# A minibinder for a Streptomyces glyoxalase-like domain-containing protein

Target sequence: MDISDDGPELAPEWRDAGHNVCGILRGHGVSAVAELFVRAGWRSDSSSWEGYEVQTRWCRVELDPLDRAETLLNGVVDPGRLDVLASLLSRFGVGFVLELYDESGGLLREVTG

Starting binder: NEEEEEPAPNETEEERKQRLLRQAERRIDRLYMYNVQLVRRAGGEGMLRAIHRLFLPKQKMKRIARAIIFNQ

All structures and changes in binding described here come from computation, not experiment.

## The two binder helices

Q: What does R40I/H52Y/L56N/Q59S do? First-helix Arg40 forms a salt bridge with target Glu70. On the second helix, His52 contacts target His19, Asn20, Cys22 and Tyr101, while Gln59 and, faintly, Leu56 touch His19.

A: The candidate is predicted to bind far worse. Ile40 meets target Leu66 but cannot pair with Glu70, Tyr52 loses Asn20 and Cys22, and Asn56 and Ser59 leave His19. Any of these losses could contribute.

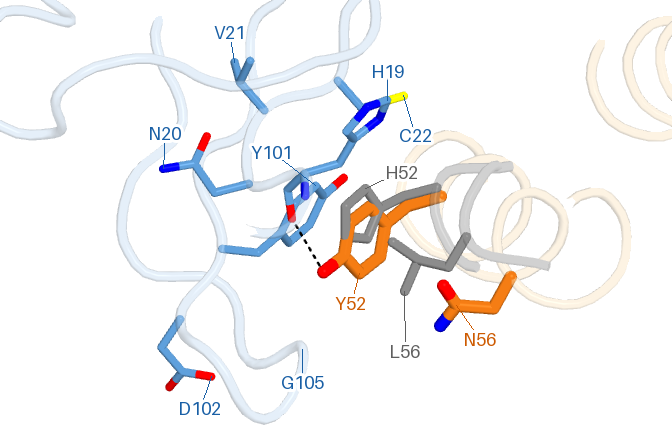
H52Y/L56N near target His19, Cys22 and Tyr101, with old side chains gray, new ones orange and target residues blue. Dashes in these pictures mark polar contacts in a single prediction; the description keeps to bonds found in a majority of the models.

Q: How does D29N fare, given that first-helix Asp29 hydrogen-bonds to target Ser48 and rests against Trp49?

A: It ranks higher and becomes the incumbent. Asn29 keeps Trp49, binder Arg22 and Arg26 now reach Ser48, and binder Leu48 gains a backbone hydrogen bond to target Tyr101. A neutral amide may suit this acidic target better than a carboxylate.

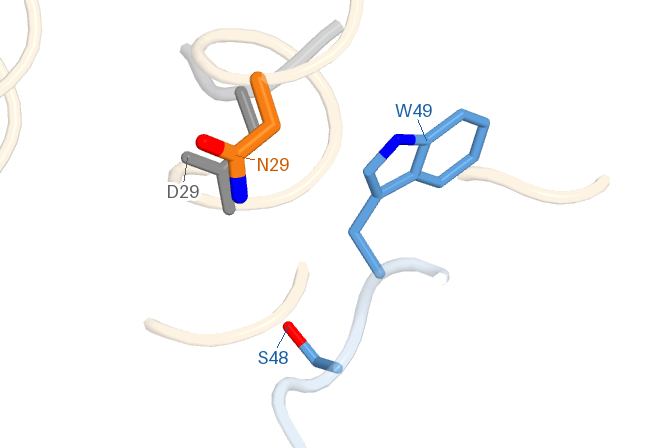
D29N beside target Ser48 and Trp49.

## Around the loop between the helices

Q: What about R41K, where first-helix Arg41 has no lasting target contact?

A: Predicted binding is unchanged, and the incumbent stays. Lys41 also makes no contact. Binder residues 22, 26 and 29 lose their contacts with target Ser48 and Trp49, suggesting that these are dispensable.

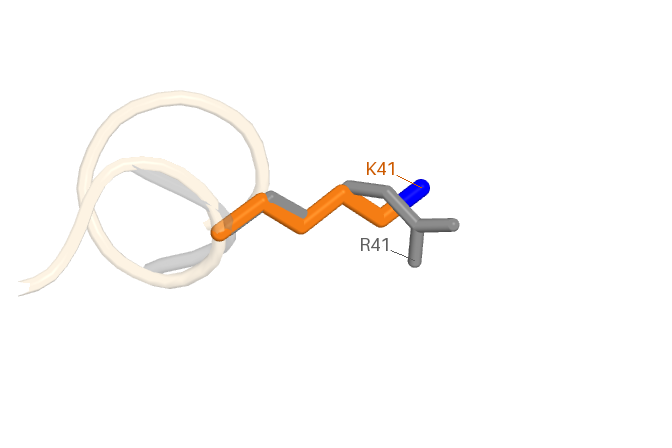
R41K, with no target residue close enough to draw.

Q: Does G46D matter, with Gly46 in the binder's loop and clear of the target?

A: The swap is predicted to be tolerated, without gain, and is not kept. Asp46 likewise stays off the interface.

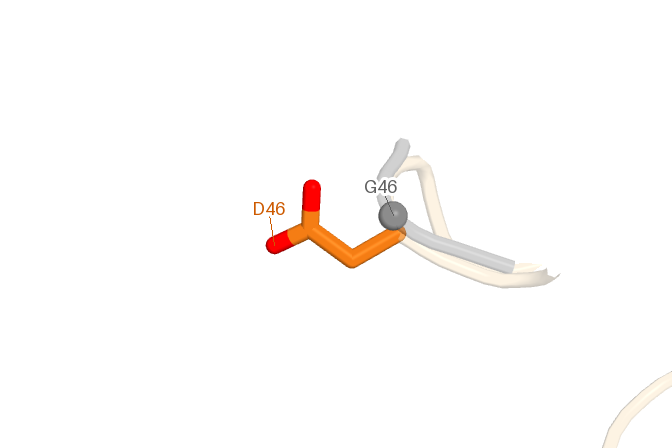
G46D, with no target residue near enough to show.

Q: What happens with L48H? Second-helix Leu48 lies across target Cys22, Gly23, Ile24, Val97 and Glu99, its backbone bonded to Tyr101.

A: It is predicted to be severely damaging, and the binder cannot be placed with confidence. A flat, polar ring probably cannot replace leucine on this largely nonpolar patch of strands.

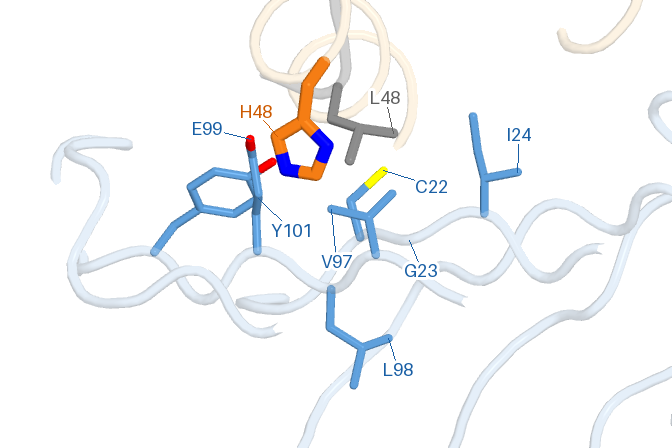
L48H laid onto the earlier pose, by target Cys22, Ile24, Val97 and Glu99.

## The rim and outlying positions

Q: How does E3D/Y32F/I64T/A67E compare? First-helix Tyr32 touches target Leu72 and hydrogen-bonds to Asn74; the other three residues have no steady contacts.

A: It outperforms the incumbent in silico and replaces it. Phe32 keeps Leu72 without the hydrogen bond, the other new residues remain unengaged, and binder Leu48 and Ile51 lose target Cys22. The contacts do not explain the gain, and no swap can be singled out.

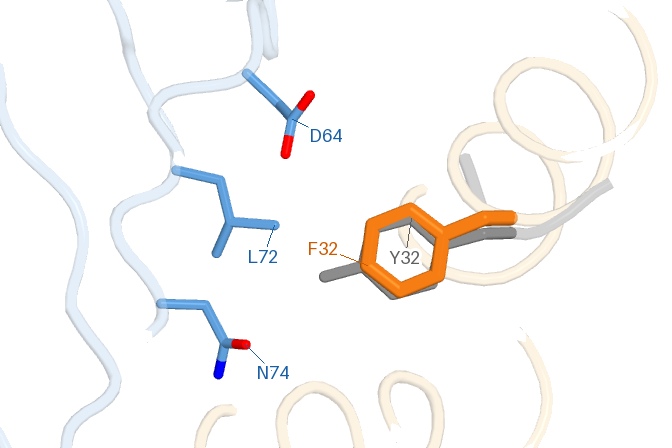
Y32F near target Asp64, Leu72 and Asn74.

Q: And G46D/P57E, when neither loop residue Gly46 nor second-helix Pro57 holds on to the target?

A: The pair is predicted to improve binding and is carried forward. Neither new residue makes contact, but binder Leu48 and Ile51 regain target Cys22, and Leu56 settles against His19. G46D alone was neutral earlier, so removing proline from the helix is a plausible cause, though P57E is never tested alone.

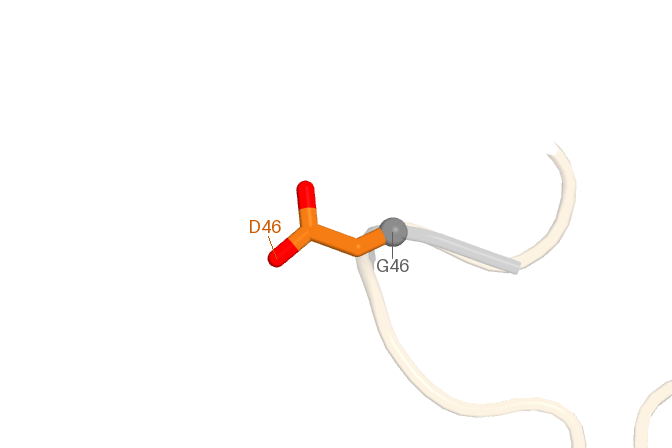
G46D, with no target residue within drawing range.

## The middle of the interface

Q: What follows from I51L/K58M? On the second helix, Ile51 contacts target Cys22 and Leu72, and Lys58 forms a salt bridge with Glu62.

A: This candidate ranks lower. Leu51 only grazes Cys22, Leu72 and Asn74, and uncharged Met58 merely brushes Glu62. Looser packing, the missing charge pair or both may be responsible.

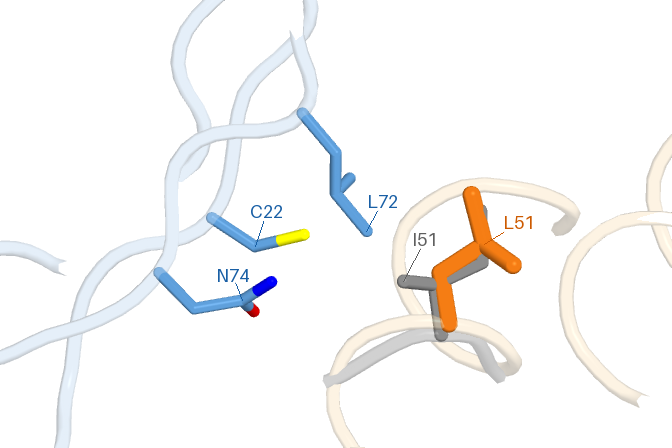
I51L among target Cys22, Leu72 and Asn74.

Q: What does F55Y change, where second-helix Phe55 sits against target His19, Glu62 and Asn74?

A: It ranks level with the incumbent, which stays. Tyr55 keeps those contacts and adds a hydrogen bond to Glu62, whose benefit may be offset by taking both groups out of water.

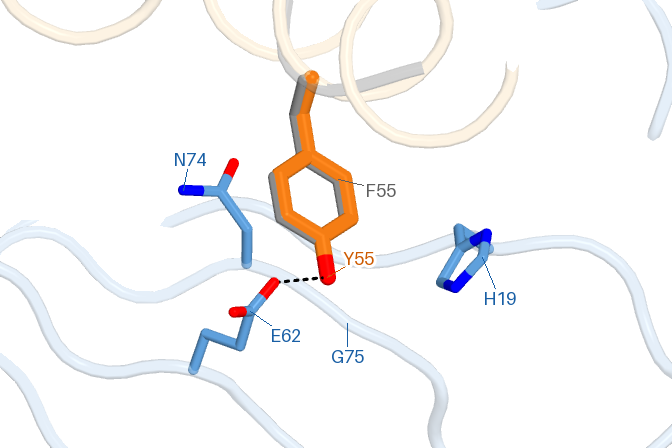
F55Y with target His19, Glu62, Asn74 and Gly75.

Q: How does M33L do, with first-helix Met33 leaning on target Asp64?

A: It is predicted to be tolerated but is not adopted. Leu33 covers the same residue, so either medium-sized nonpolar side chain seems adequate. A new salt bridge from binder Lys58 to Asp64 brings no net gain.

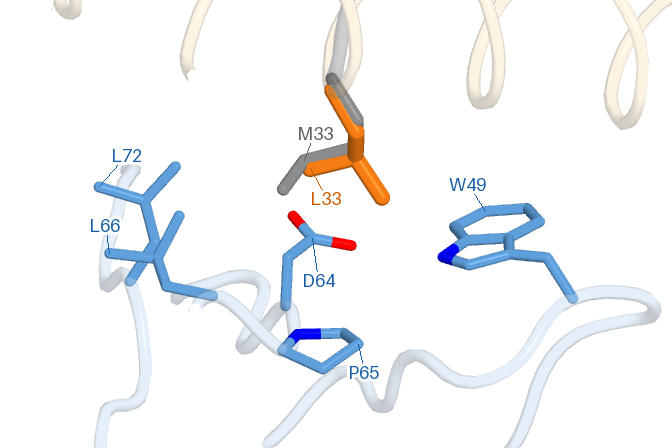
M33L near target Trp49, Asp64 and Leu72.

## The face toward target Tyr101 and His19

Q: What of R30K/L48Y/R49F/Q59N? Binder Arg30 skims target Trp49, Leu48 covers the patch around Ile24, Arg49 lies against and backbone-bonds to Tyr101, and Gln59 touches His19.

A: The candidate is predicted to bind much worse, and no reliable placement emerges. A ring at position 48 is the natural suspect after L48H, although the other swaps may contribute.

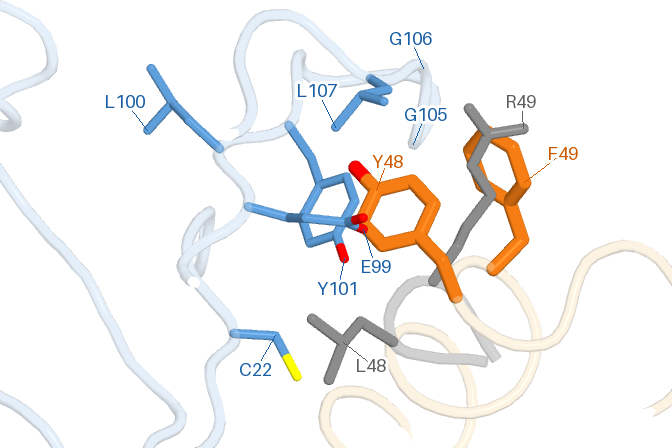
L48Y/R49F laid onto the earlier pose, near target Cys22, Glu99 and Tyr101.

Q: Where does L48N/I51W/H52F/F55N land? These binder residues line the second helix, together covering target strands from Val97 and Tyr101 across Cys22 to Leu72 and Asn74.

A: It underperforms heavily in silico. Asn48 retains only Glu99, Trp51 shifts to Ile24, Phe52 loses Cys22, and Asn55 hydrogen-bonds to His19 but leaves Glu62. The close nonpolar fit is probably broken in several places.

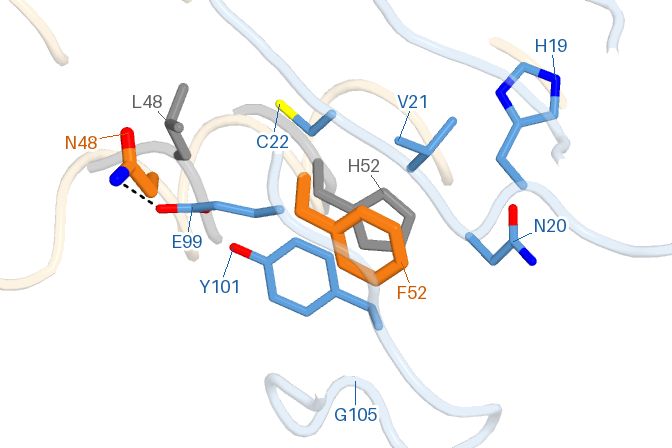
L48N/H52F near target His19, Cys22, Glu99 and Tyr101.

Q: What about Q37R/R49A/H52F/F55Y? First-helix Gln37 hydrogen-bonds to the backbone of target Leu66, Arg49 meets Tyr101, and His52 and Phe55 both adjoin His19.

A: Predicted binding hardly moves, so the incumbent remains. Arg37 bonds to the backbone of target Pro65, and Ala49 keeps the backbone bond to Tyr101. Phe52 and Tyr55 preserve the old packing, adding Val21 and Gly75 respectively. Both positions appear to accept these alternative rings.

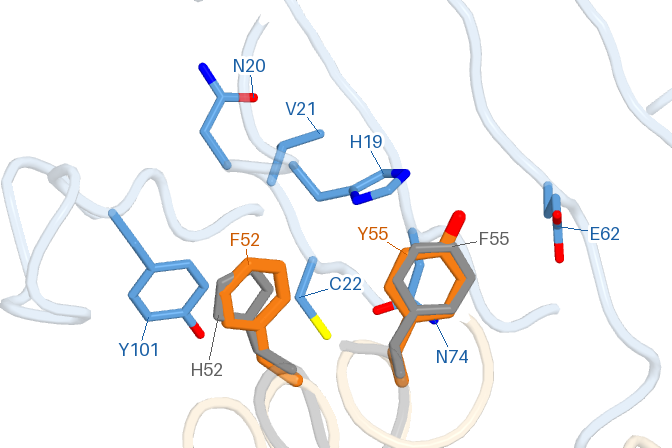
H52F/F55Y by target His19, Cys22, Glu62, Asn74 and Tyr101.

## The first helix and target Leu66

Q: What is the effect of Q37M, at the binder glutamine that bonds to target Leu66's backbone?

A: It ranks about the same and is not kept. Met37 rests on Leu66 instead, suggesting that the hydrogen bond is replaceable.

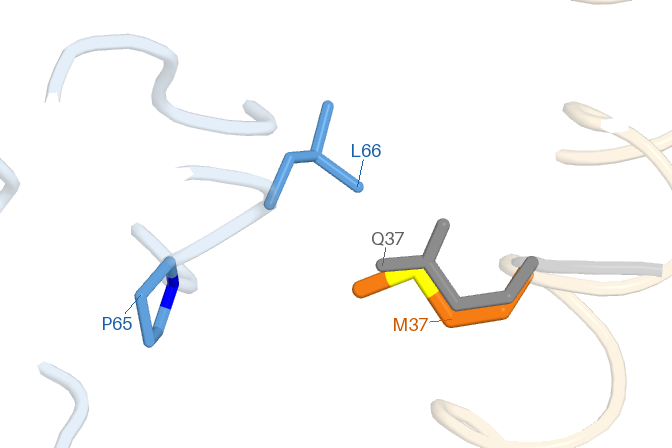
Q37M beside target Pro65 and Leu66.

Q: How does M33W/R40I turn out? Binder Met33 touches target Asp64, while Arg40 lies on Leu66 and pairs with Glu70.

A: It is predicted to impair binding greatly. Trp33 reaches Asp64 and Leu72, binder Phe32 and Val36 lose Leu72, and Ile40 keeps only Leu66. The large ring may crowd out its neighbours, and the salt bridge is gone; the two effects cannot be separated.

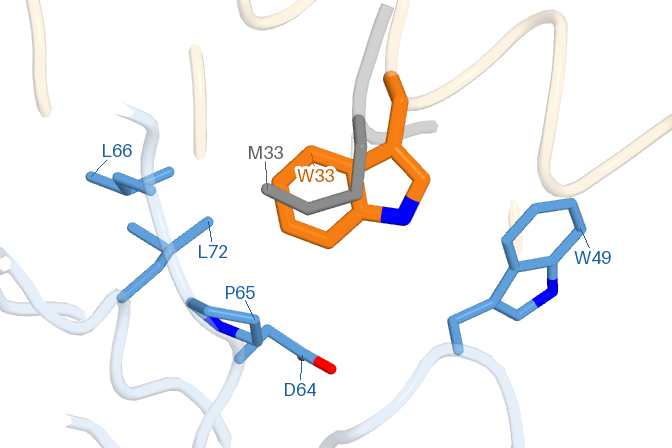
M33W near target Trp49, Asp64, Leu66 and Leu72.

## Across both helices

Q: What comes of Q37E/R40K/L48V/F55I? Binder Gln37 and Arg40 engage target Leu66, Arg40 also Glu70, Leu48 the Ile24 patch, and Phe55 His19, Glu62 and Asn74.

A: The candidate ranks far lower. Glu37 disengages, though Lys40 preserves the salt bridge. Val48 loses Gly23, Val97 and the Tyr101 bond, and Ile55 keeps only Asn74. These smaller side chains probably leave the surface underfilled.

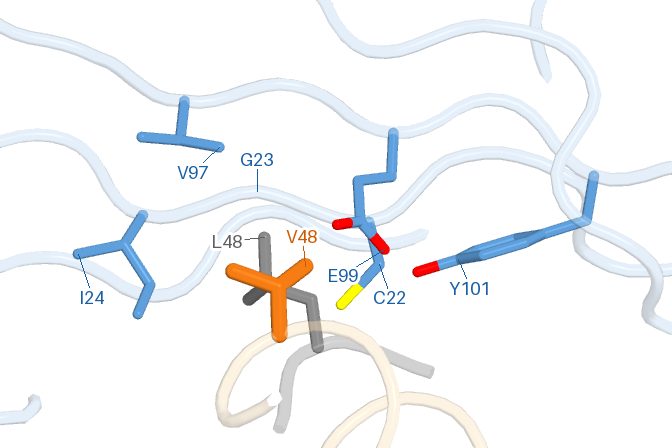
L48V over target Cys22, Gly23, Ile24, Val97 and Glu99.

Q: And I51L/H52I/F55L/Q59E? Binder Ile51 touches target Cys22 and Leu72, His52 spans His19 to Tyr101, and Phe55 and Gln59 also meet His19.

A: It is predicted to bind far worse, and the binder shifts position. Leu51 moves toward Leu66, Ile52 retains only Cys22, Leu55 leaves His19, and Glu59 bonds to His19 but approaches like-charged Glu62. Losing both rings may unseat the helix, with repulsion perhaps adding to the cost.

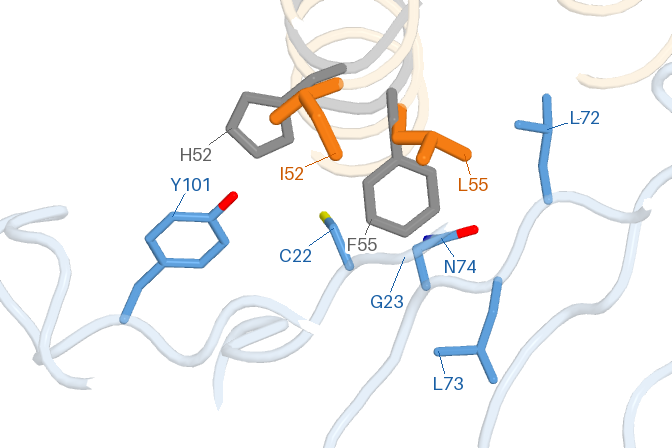
H52I/F55L near target Cys22, Leu72, Asn74 and Tyr101, with the old binder laid onto the new pose.

Q: How does Q37S/F55Y fare, with binder Gln37 bonded to target Leu66 and Phe55 against His19, Glu62 and Asn74?

A: The pair is predicted to be tolerated, leaving the incumbent in place. Ser37 makes no lasting contact and Tyr55 again bonds to Glu62. Since F55Y alone was neutral, Gln37 seems to contribute little.

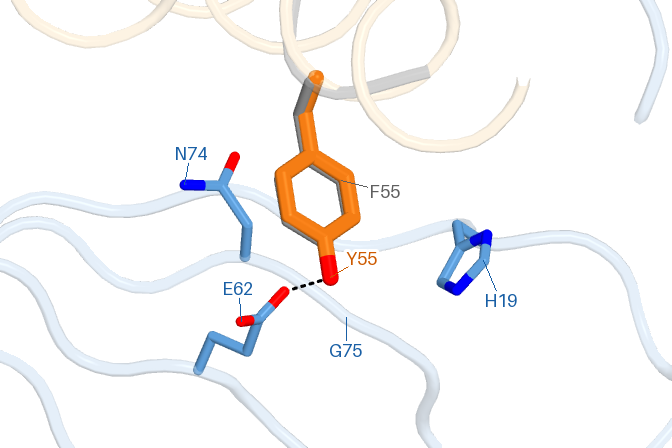
F55Y beside target His19, Glu62, Asn74 and Gly75.

## What the target wants

The best design carries E3D/D29N/Y32F/G46D/P57E/I64T/A67E. It ranks far higher than the start, with a confidently predicted interface.

Final binder: NEDEEEPAPNETEEERKQRLLRQAERRINRLFMYNVQLVRRAGGEDMLRAIHRLFLEKQKMKRTAREIIFNQ

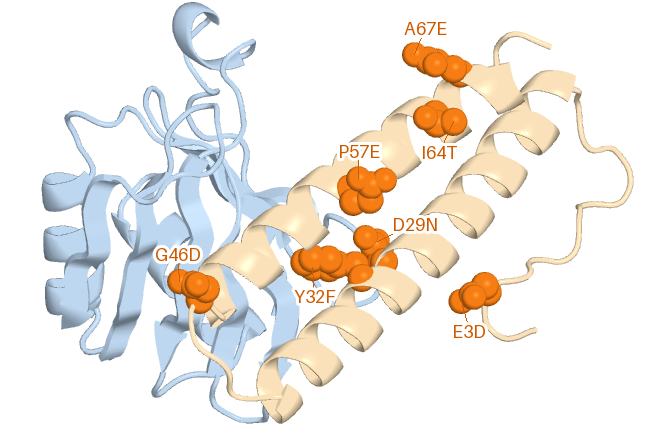
The final complex, with the target pale blue, the binder pale orange and side chains that differ from the start as orange spheres.

The predictions favor a second helix fitted closely to the target's strands. Binder Leu48 on the Ile24 patch has the clearest support: every candidate replacing it ranks far lower, though only histidine is tested alone. Combined swaps also point to Ile51 against target Cys22 and Leu72, histidine or phenylalanine at 52, and phenylalanine or tyrosine at 55.

On the first helix, the predictions favor neutral Asn29, nonpolar Phe32 and Val36 against target Leu72, and methionine or leucine at 33. Binder Arg40 and Lys58, paired with target Glu70 and Glu62, appear worth keeping. Positions 37, 41, 46 and 49 look more forgiving.

Changes to avoid, mostly inferred from combined swaps, are polar, aromatic or shorter side chains at 48, tryptophan at 33 or 51, loss of the rings at 52 and 55, and removal of the positive charges facing the target's glutamates.